# Fitting a nanobody to a PKD domain-containing protein

The surface covered by this nanobody was a patch of β-strands edged by glycine-rich loops, offering hydrophobic side chains for packing and exposed backbone for hydrogen bonds. It belonged to a PKD domain-containing protein from Bacteroidetes bacterium GWA2_32_17.

Our target was: MKIRKAILLIIFVQCVLSCNRPNPTACFTVNKSTVNVGDTIIFTNCSEYDGGSTYTIWQLGDTQIVNNGENVQRVYNISKQYIITISIGGRSDGDSQSKKIIIQ

The starting nanobody was: QVQLVESGGGLVQAGGSLRLSCAASGSISDDALAGWYRQAPGKERELVAAIDREGYIIYADSVKGRFTISRDNAKNTVYLQMNSLKPEDTAVYYCNFHKPGYTGLVTESDNYWGKGTPVTVSS

Computed backbone of the complex, before any changes:
């Protein structure tokens, strides 16, 4: 009886915490924002997820899309500006952050 | 071997609605993300909306409140309900099912893209 009440209380508390998850916050940093053709750029994920799912979409330019919650890196071989976006999911909506990089 | 079939595109007046569908045939992994992207002429392809198998969602800021993504896991089908359409929504819309990638150097090999469905919103 005592153990059953403790288990029910623990389950109730965890449900309340899960139902009241904070909004996700997308975040990434780049190791270099202006680089030369042929350089490797490292993108570091600093996102805060809502605790349920960690799915993550990187848009790295030129239709390069990666579903990965960790850091990613890419070699760029075309001199131009790219818009880099990290997108993370949420229960009702997620979040995105974009940065411009320059390949010279 | 996977094939994707987009449908539901067309010509519509501004303020109108369209519903896009993408049906996948073949074997799709349980952890694949389903998503809609769009590409206007001369622009890069951009994310419109994505949804995972558990119902976690992301929308592009430009479509929030107007578009709704949904997924039928039993049919391997993803839907995009597009309301309050604007001329700026004119593009070819592509569906995609993404497998999880690697943390190392990015390659192009693991994305499944449809052929696209044109959407034109006239003013």
């Amino acid at each position: 009886m005592k153990i059953r009440k403790a288990i029910l209380l623990i389950i109730f508390v965890q449900c309340v915490l899960s139902c009241n998850r904070p909004n996700p916050t997308a975040c990434f940093t780049v190791n270099k924002s202006t680089v030369n053709v042929g350089d490797t750029i490292i993108f570091t994920n600093c996102s805060e997820y809502d605790g349920g799912s960690t799915y993550t979409i990187w848009q790295l330019g030129d239709t390069q899309i990666v579903n990965n919650g960790e850091n990613v890196q890419r070699v760029y071989n075309i001199s131009k500006q790219y818009i880099i976006t990290i997108s993370i999911g949420g229960r009702s909506d997620g979040d995105s952050q974009s940065k411009k990089i320059i390949i010279q | 071997q996977v094939q994707l079939v987009e449908s539901g595109g067309g010509l519509v007046q501004a303020g109108g609605s369209l519903r896009l569908s993408c049906a996948a045939s073949g074997s799709i992994s349980d952890d694949a993300l389903a998503g809609w992207y769009r590409q206007a002429p001369g622009k890069e392809r951009e994310l419109v909306a994505a949804i995972d198998r558990e119902g976690y969602i992301i929308y592009a800021d430009s479509v929030k409140g107007r578009f709704t993504i949904s997924r039928d896991n039993a049919k391997n089908t993803v839907y995009l309900q597009m309301n309050s359409l604007k001329p700026e929504d004119t593009a070819v819309y592509y569906c995609n099912f993404h497998k999880p990638g690697y943390t190392g150097l990015v390659t192009e090999s693991d994305n499944y893209w449809g052929k696209g469905t044109p959407v034109t919103v006239s003013s």

Numbering ran sequentially along each chain, without an antibody scheme. Each variant was built on the running best and compared with it. All structures and binding effects here were computed, and only experiments could confirm them.

## Glycine 104 to proline

Proline at 104 was predicted to leave binding essentially unchanged. In the binder's third binding loop, CDR3, glycine had grazed target Gln73. Proline also brushed target Gln64, Val66 and Val72 but gripped nothing, and the starting design stayed.

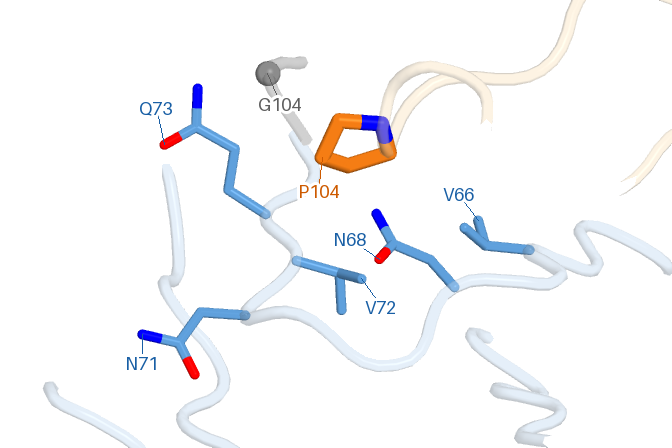
Glycine 104 to proline near target Val66, Val72 and Gln73, with the old residue gray, the new orange and the target blue. Dashes in these pictures mark polar contacts in a single prediction; the text counts only contacts that most of the models share.

## Aspartate 31 to tyrosine and aspartate 52 to phenylalanine

These mutations were predicted to weaken binding severely and were dropped. Binder Asp31 had skimmed target Asn67, while Asp52 had rested against target Tyr55. Afterwards, the nanobody could not be placed reliably. Either aromatic ring may have crowded the interface.

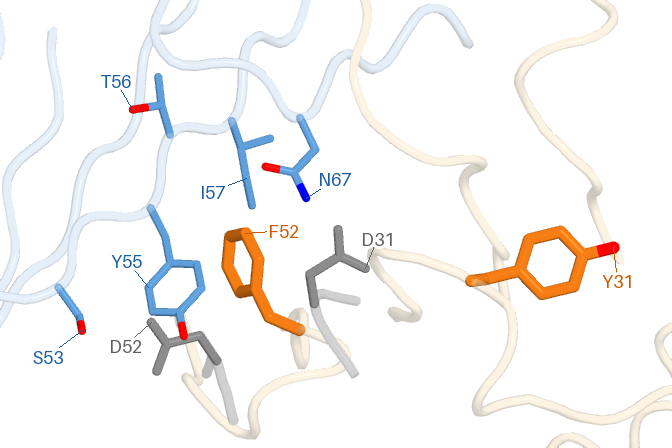
Aspartate 31 to tyrosine and aspartate 52 to phenylalanine, with target Tyr55 and Asn67.

## Arginine 53 to aspartate and histidine 98 to glutamine

This pair was predicted to strengthen binding and became the running best. Binder position 53 made no lasting contact in either form. His98 had leaned on target Ile65, whereas glutamine hydrogen-bonded to target Gln64 and packed against Val66. Nearby packing shifted the same way, although binder Tyr56 lost its hydrogen bond to target Arg91. The flexible amide plausibly suited this strand, but neither mutation was tested alone.

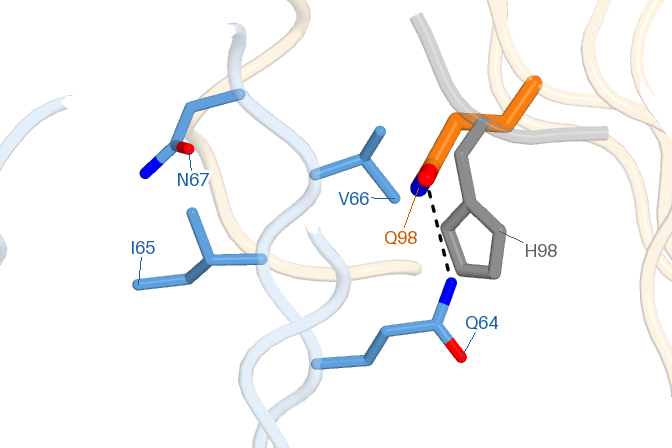
Histidine 98 to glutamine beside target Gln64, Ile65 and Val66.

## Glycine 101 to methionine and tyrosine 102 to glutamate

Predicted binding weakened sharply with these CDR3 mutations, which were discarded. Both original residues had lightly touched target Val66 and Asn67, and no dependable complex emerged without them. Perhaps the loop needed glycine's backbone freedom.

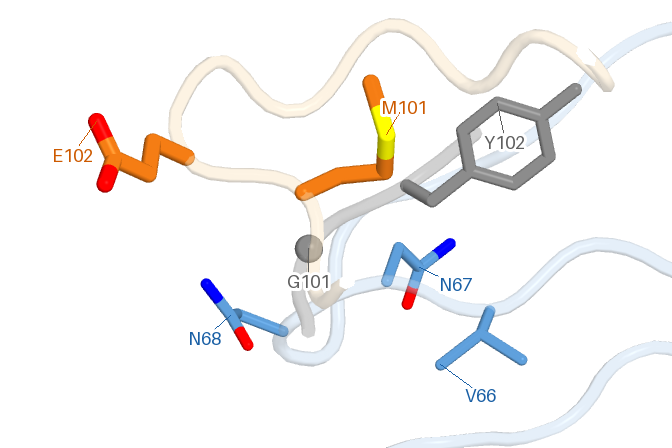
Glycine 101 to methionine and tyrosine 102 to glutamate, overlaid on the earlier pose near target Val66 and Asn67.

## Leucine 33 to tryptophan and tyrosine 56 to glutamate

This variant was predicted to weaken binding greatly and was set aside, its placement uncertain. Binder Leu33 had nestled against target Tyr55, Ile57 and Val66, and binder Tyr56 against the target loops around Ser53 and Gly90. Tryptophan may have been too bulky, or glutamate a poor substitute for a ring.

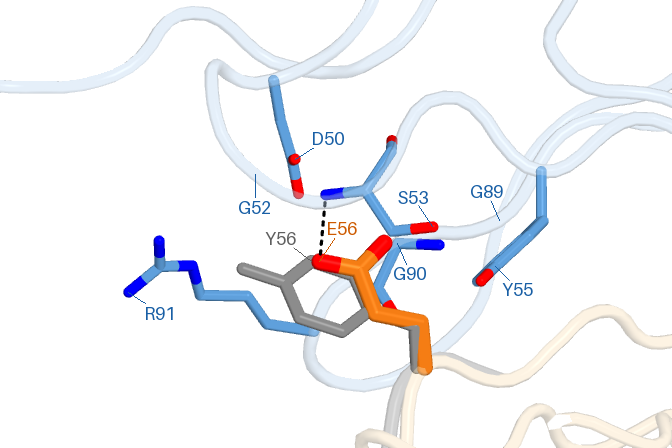
Tyrosine 56 to glutamate among target Ser53, Tyr55, Gly90 and Arg91.

## Glutamate 54 to aspartate and glycine 101 to serine

Together these were predicted to weaken binding drastically, leaving no credible pose, and neither was kept. Binder Glu54 had lacked a steady partner, while Gly101 had skirted target Val66 through Asn68. Suspicion again fell on losing glycine, though the pairing prevented a verdict.

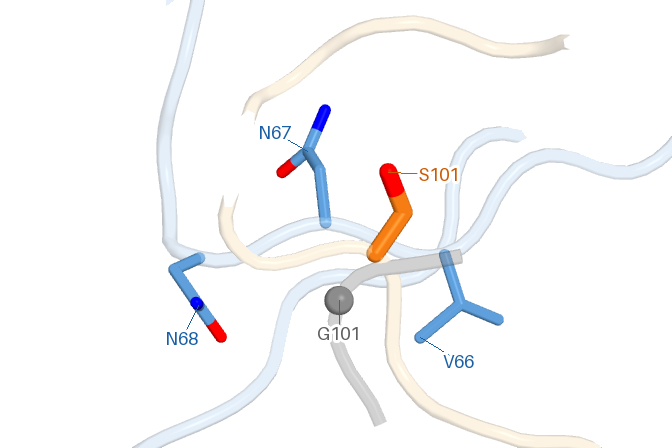
Glycine 101 to serine, overlaid on the earlier pose beside target Val66, Asn67 and Asn68.

## Isoleucine 57 to asparagine and tyrosine 102 to valine

Much weaker binding was predicted here, so the running best stood. Binder Ile57 had bonded backbone to backbone with target Gly90 and Gly94, while binder Tyr102 made only glancing contact. Asparagine could in principle keep those hydrogen bonds, and without a reliable structure the loss remained unexplained.

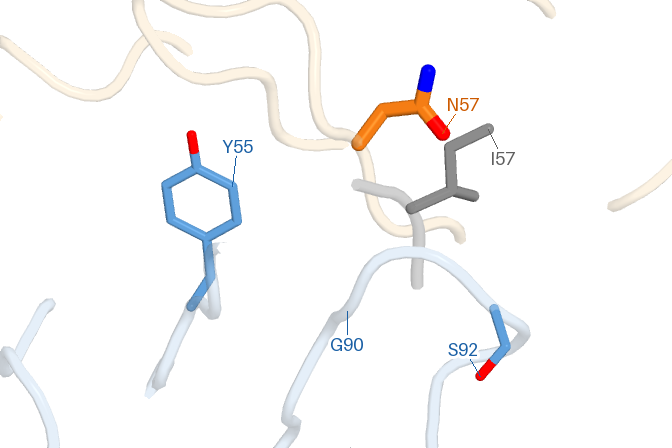
Isoleucine 57 to asparagine near target Tyr55, Gly90 and Ser92.

## Tyrosine 56 to histidine and threonine 103 to alanine

This combination was predicted to weaken binding markedly and was rejected. The nanobody shifted position. Its His56 reached target Ser53 and Tyr55 but gave up tyrosine's contact with Gly90 and Arg91. Binder Ala103 lost threonine's packing against target Ile65 and Asn67. Either smaller side chain may have loosened an anchor.

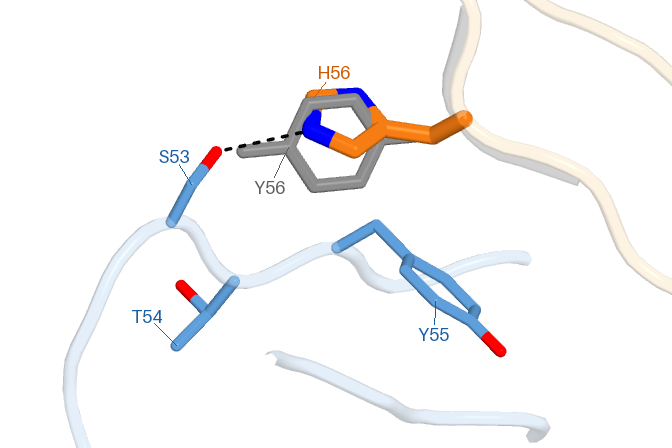
Tyrosine 56 to histidine by target Ser53 and Tyr55, with the old binder overlaid on the new pose.

## Aspartate 52 to asparagine

On its own, asparagine at 52 was predicted to weaken binding steeply, so aspartate stayed. Both packed against target Tyr55, but binder Leu33 and Gln98 now lost their packing with target Val66. Because these side chains are nearly the same shape, aspartate's charge or hydrogen-bonding pattern probably mattered.

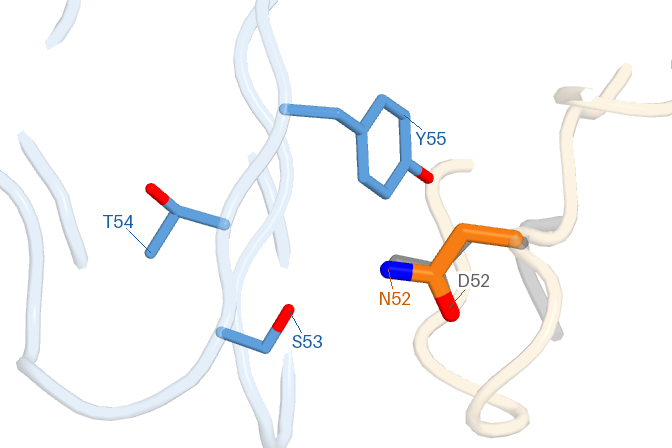
Aspartate 52 to asparagine beside target Ser53, Thr54 and Tyr55.

## Proline 100 to valine and threonine 107 to arginine

Predicted binding strengthened with these mutations, and both were carried forward. Binder Pro100 had made no stable contact, but valine settled against target Tyr55, Val66, Asn67 and Asn68. Binder position 107 had no steady partner before or after. The new packing was the likelier explanation, although arginine's contribution was not separated out.

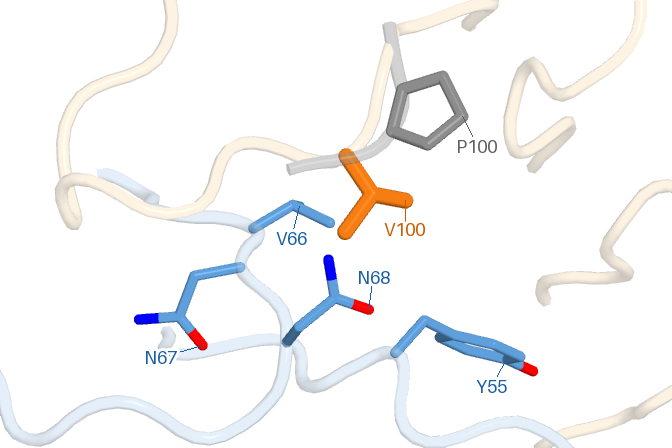
Proline 100 to valine with target Tyr55, Val66, Asn67 and Asn68.

## Aspartate 52 to phenylalanine and glutamine 98 to leucine

These substitutions were predicted to weaken binding heavily, gave no trustworthy complex and were abandoned. Binder Asp52 had by now been hydrogen-bonding to target Ser53, which a phenylalanine side chain cannot do. Binder Gln98 had lain against target Val66, so its replacement may also have contributed.

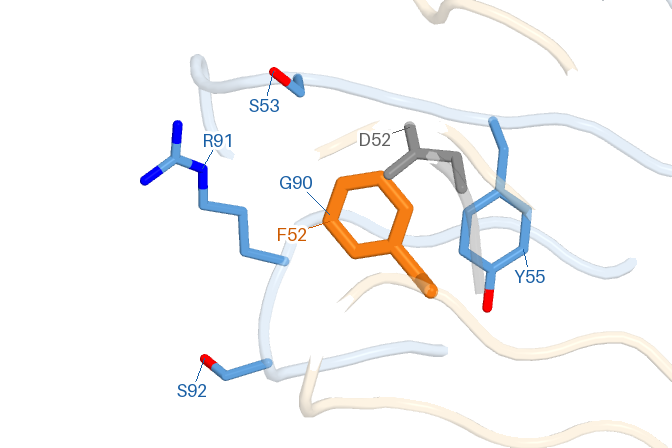
Aspartate 52 to phenylalanine near target Ser53, Tyr55 and Arg91.

## Isoleucine 51 to histidine and glycine 55 to asparagine

Modelled binding became far weaker with this CDR2 pair, which went no further. Binder Ile51 had only brushed target Tyr55, and binder Gly55 had grazed target Gly90 and Arg91. Such faint contacts explained little, and the new pose was uncertain. The binder's loop may have been distorted.

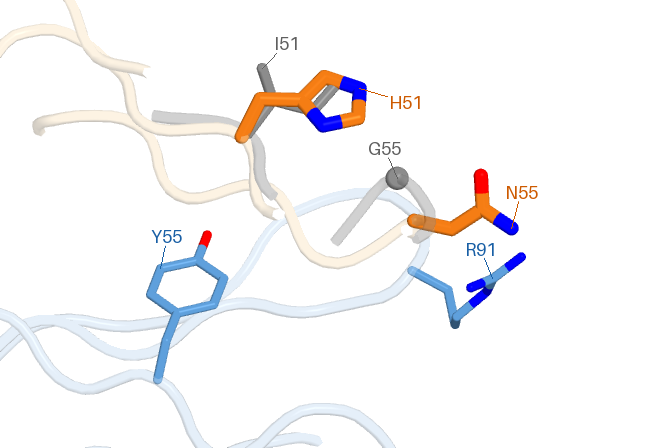
Isoleucine 51 to histidine and glycine 55 to asparagine, overlaid on the earlier pose near target Tyr55 and Arg91.

## Valine 100 to alanine

Alanine at 100 left predicted binding about level, and valine was retained. Alanine still met target Val66 and Asn67 but no longer packed against Tyr55 or Asn68. Valine's extra reach thus seemed dispensable. Any earlier benefit here may have come from the shared contacts, or from removing proline.

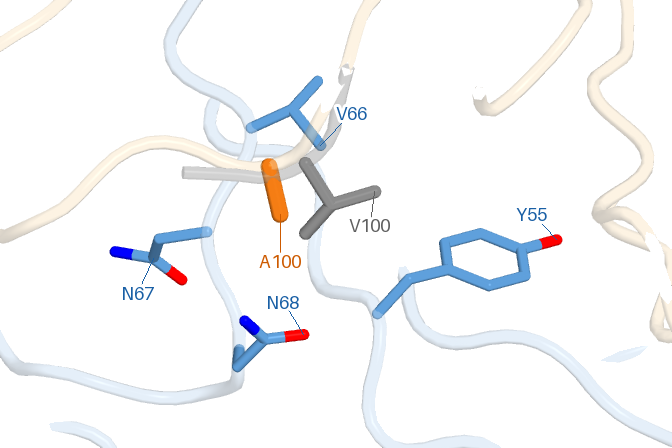
Valine 100 to alanine with target Tyr55, Val66, Asn67 and Asn68.

## Isoleucine 58 to aspartate

Aspartate at 58 was predicted to weaken binding profoundly and was discarded, with no convincing pose. Isoleucine had covered target Tyr55, Ser87, Ile88, Gly94 and Asp95. Burying a negative charge there, next to a target aspartate, was probably costly.

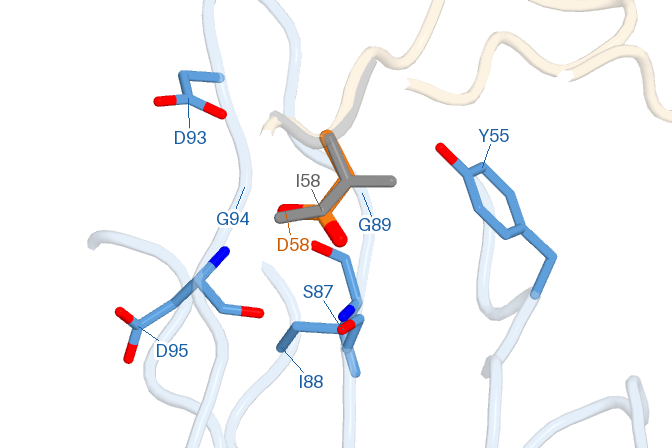
Isoleucine 58 to aspartate, overlaid on the earlier pose by target Tyr55, Ile88 and Asp95.

## Isoleucine 58 to phenylalanine

Phenylalanine at 58 was predicted to strengthen binding, giving a new running best. It kept the packing against target Ser87, Ile88, Gly94 and Asp95, extended to Ser96, and met Tyr55 through a backbone hydrogen bond. The broad ring apparently covered this patch better, even though binder Leu47 lost its hydrogen bond to target Gln59.

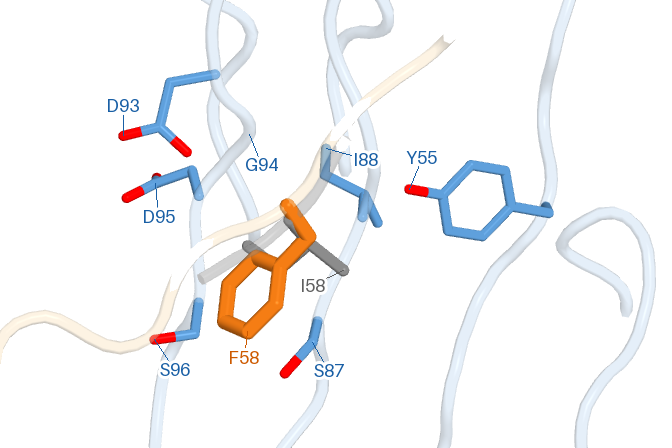
Isoleucine 58 to phenylalanine among target Ser87, Ile88, Asp95 and Ser96.

## Tyrosine 59 to leucine and glycine 104 to leucine

The leucines made no appreciable difference to predicted binding and were not adopted. Like tyrosine, binder Leu59 packed against target Asp93 and hydrogen-bonded to it through the backbone, suggesting the ring was unnecessary. Binder Leu104 found no consistent partner, where glycine had made only faint contact.

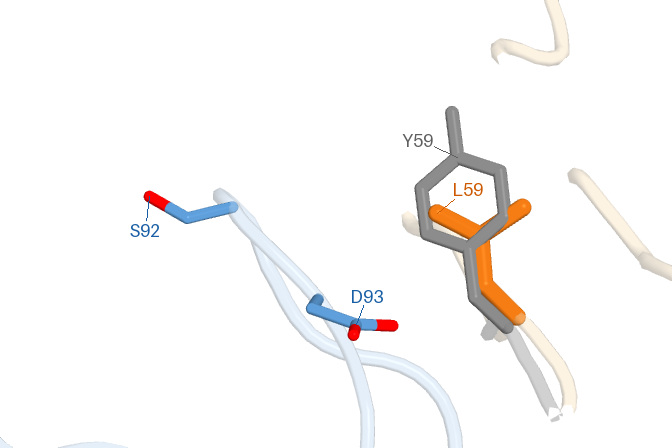
Tyrosine 59 to leucine beside target Ser92 and Asp93.

## Aspartate 52 to glutamate and glutamate 54 to methionine

This variant was predicted to weaken binding severely, could not be positioned with confidence and was dropped. Binder Asp52 had engaged target Ser53 and Tyr55, while binder Glu54 scarcely reached that serine. Glutamate preserved the charge at 52, so length may have mattered too, unless methionine was responsible.

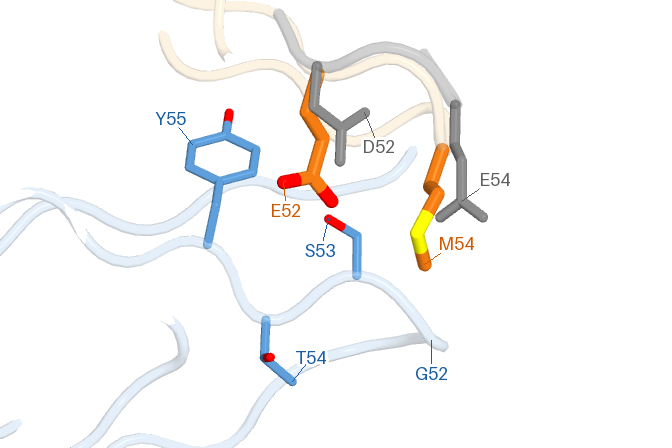
Aspartate 52 to glutamate and glutamate 54 to methionine, overlaid on the earlier pose near target Ser53 and Tyr55.

## Tyrosine 56 to glutamine and glycine 104 to lysine

These mutations were predicted to weaken binding and were not kept. Binder Gln56 hydrogen-bonded to target Ser53, Thr54 and Tyr55 but surrendered tyrosine's packing against Gly51, Gly90 and Arg91. Binder Asp52 lost its bond to target Ser53, and the new lysine held no steady contact. The added polar bonds apparently could not replace the ring.

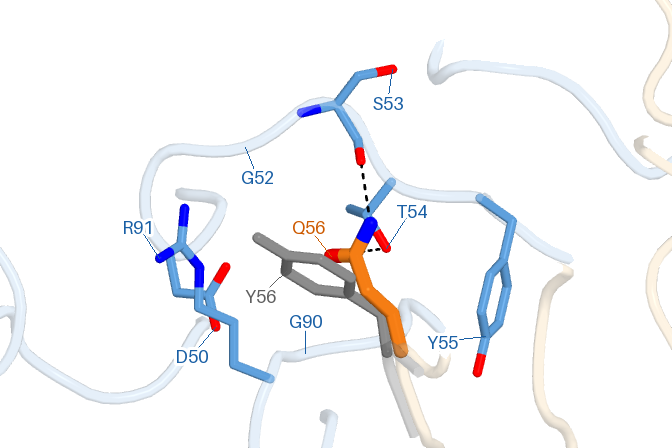
Tyrosine 56 to glutamine among target Ser53, Thr54, Gly90 and Arg91.

## The mutations carried forward

The best design combined arginine 53 to aspartate, isoleucine 58 to phenylalanine, histidine 98 to glutamine, proline 100 to valine and threonine 107 to arginine. It was predicted to bind far more strongly than the start, with a confidently modelled interface.

Its sequence was: QVQLVESGGGLVQAGGSLRLSCAASGSISDDALAGWYRQAPGKERELVAAIDDEGYIFYADSVKGRFTISRDNAKNTVYLQMNSLKPEDTAVYYCNFQKVGYTGLVRESDNYWGKGTPVTVSS

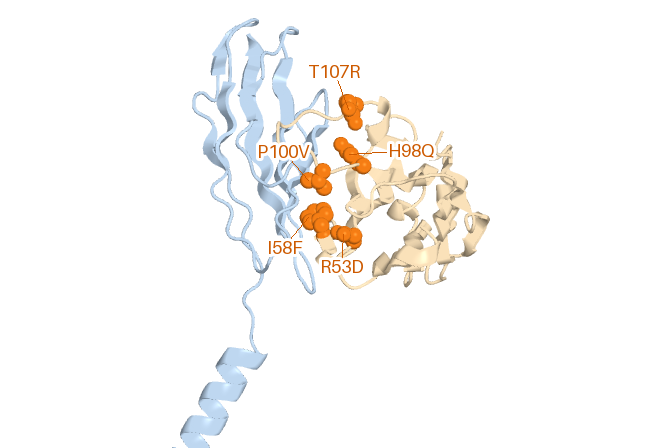
The final complex, with the target pale blue, the binder pale orange and the mutated side chains as orange spheres.

So what did this target want? In the binder's CDR2, the predictions favored aspartate at 52 beside target Ser53 and Tyr55, tyrosine at 56 spanning the target's loops, and phenylalanine at 58, the only gain traced to a single mutation. The binder's backbone at 57 and 59 supplied hydrogen bonds to the target loop from Gly90 to Gly94.

Around target Val66, they favored a binder with leucine at 33, probably glutamine at 98, a small nonpolar residue at 100 and glycine at 101. Binder position 104 seemed more forgiving.

The clearest things to avoid were asparagine at 52 and aspartate at 58. Less directly, through paired mutations, the predictions also argued against enlarging binder residue 52 or replacing its Tyr56 or Gly101.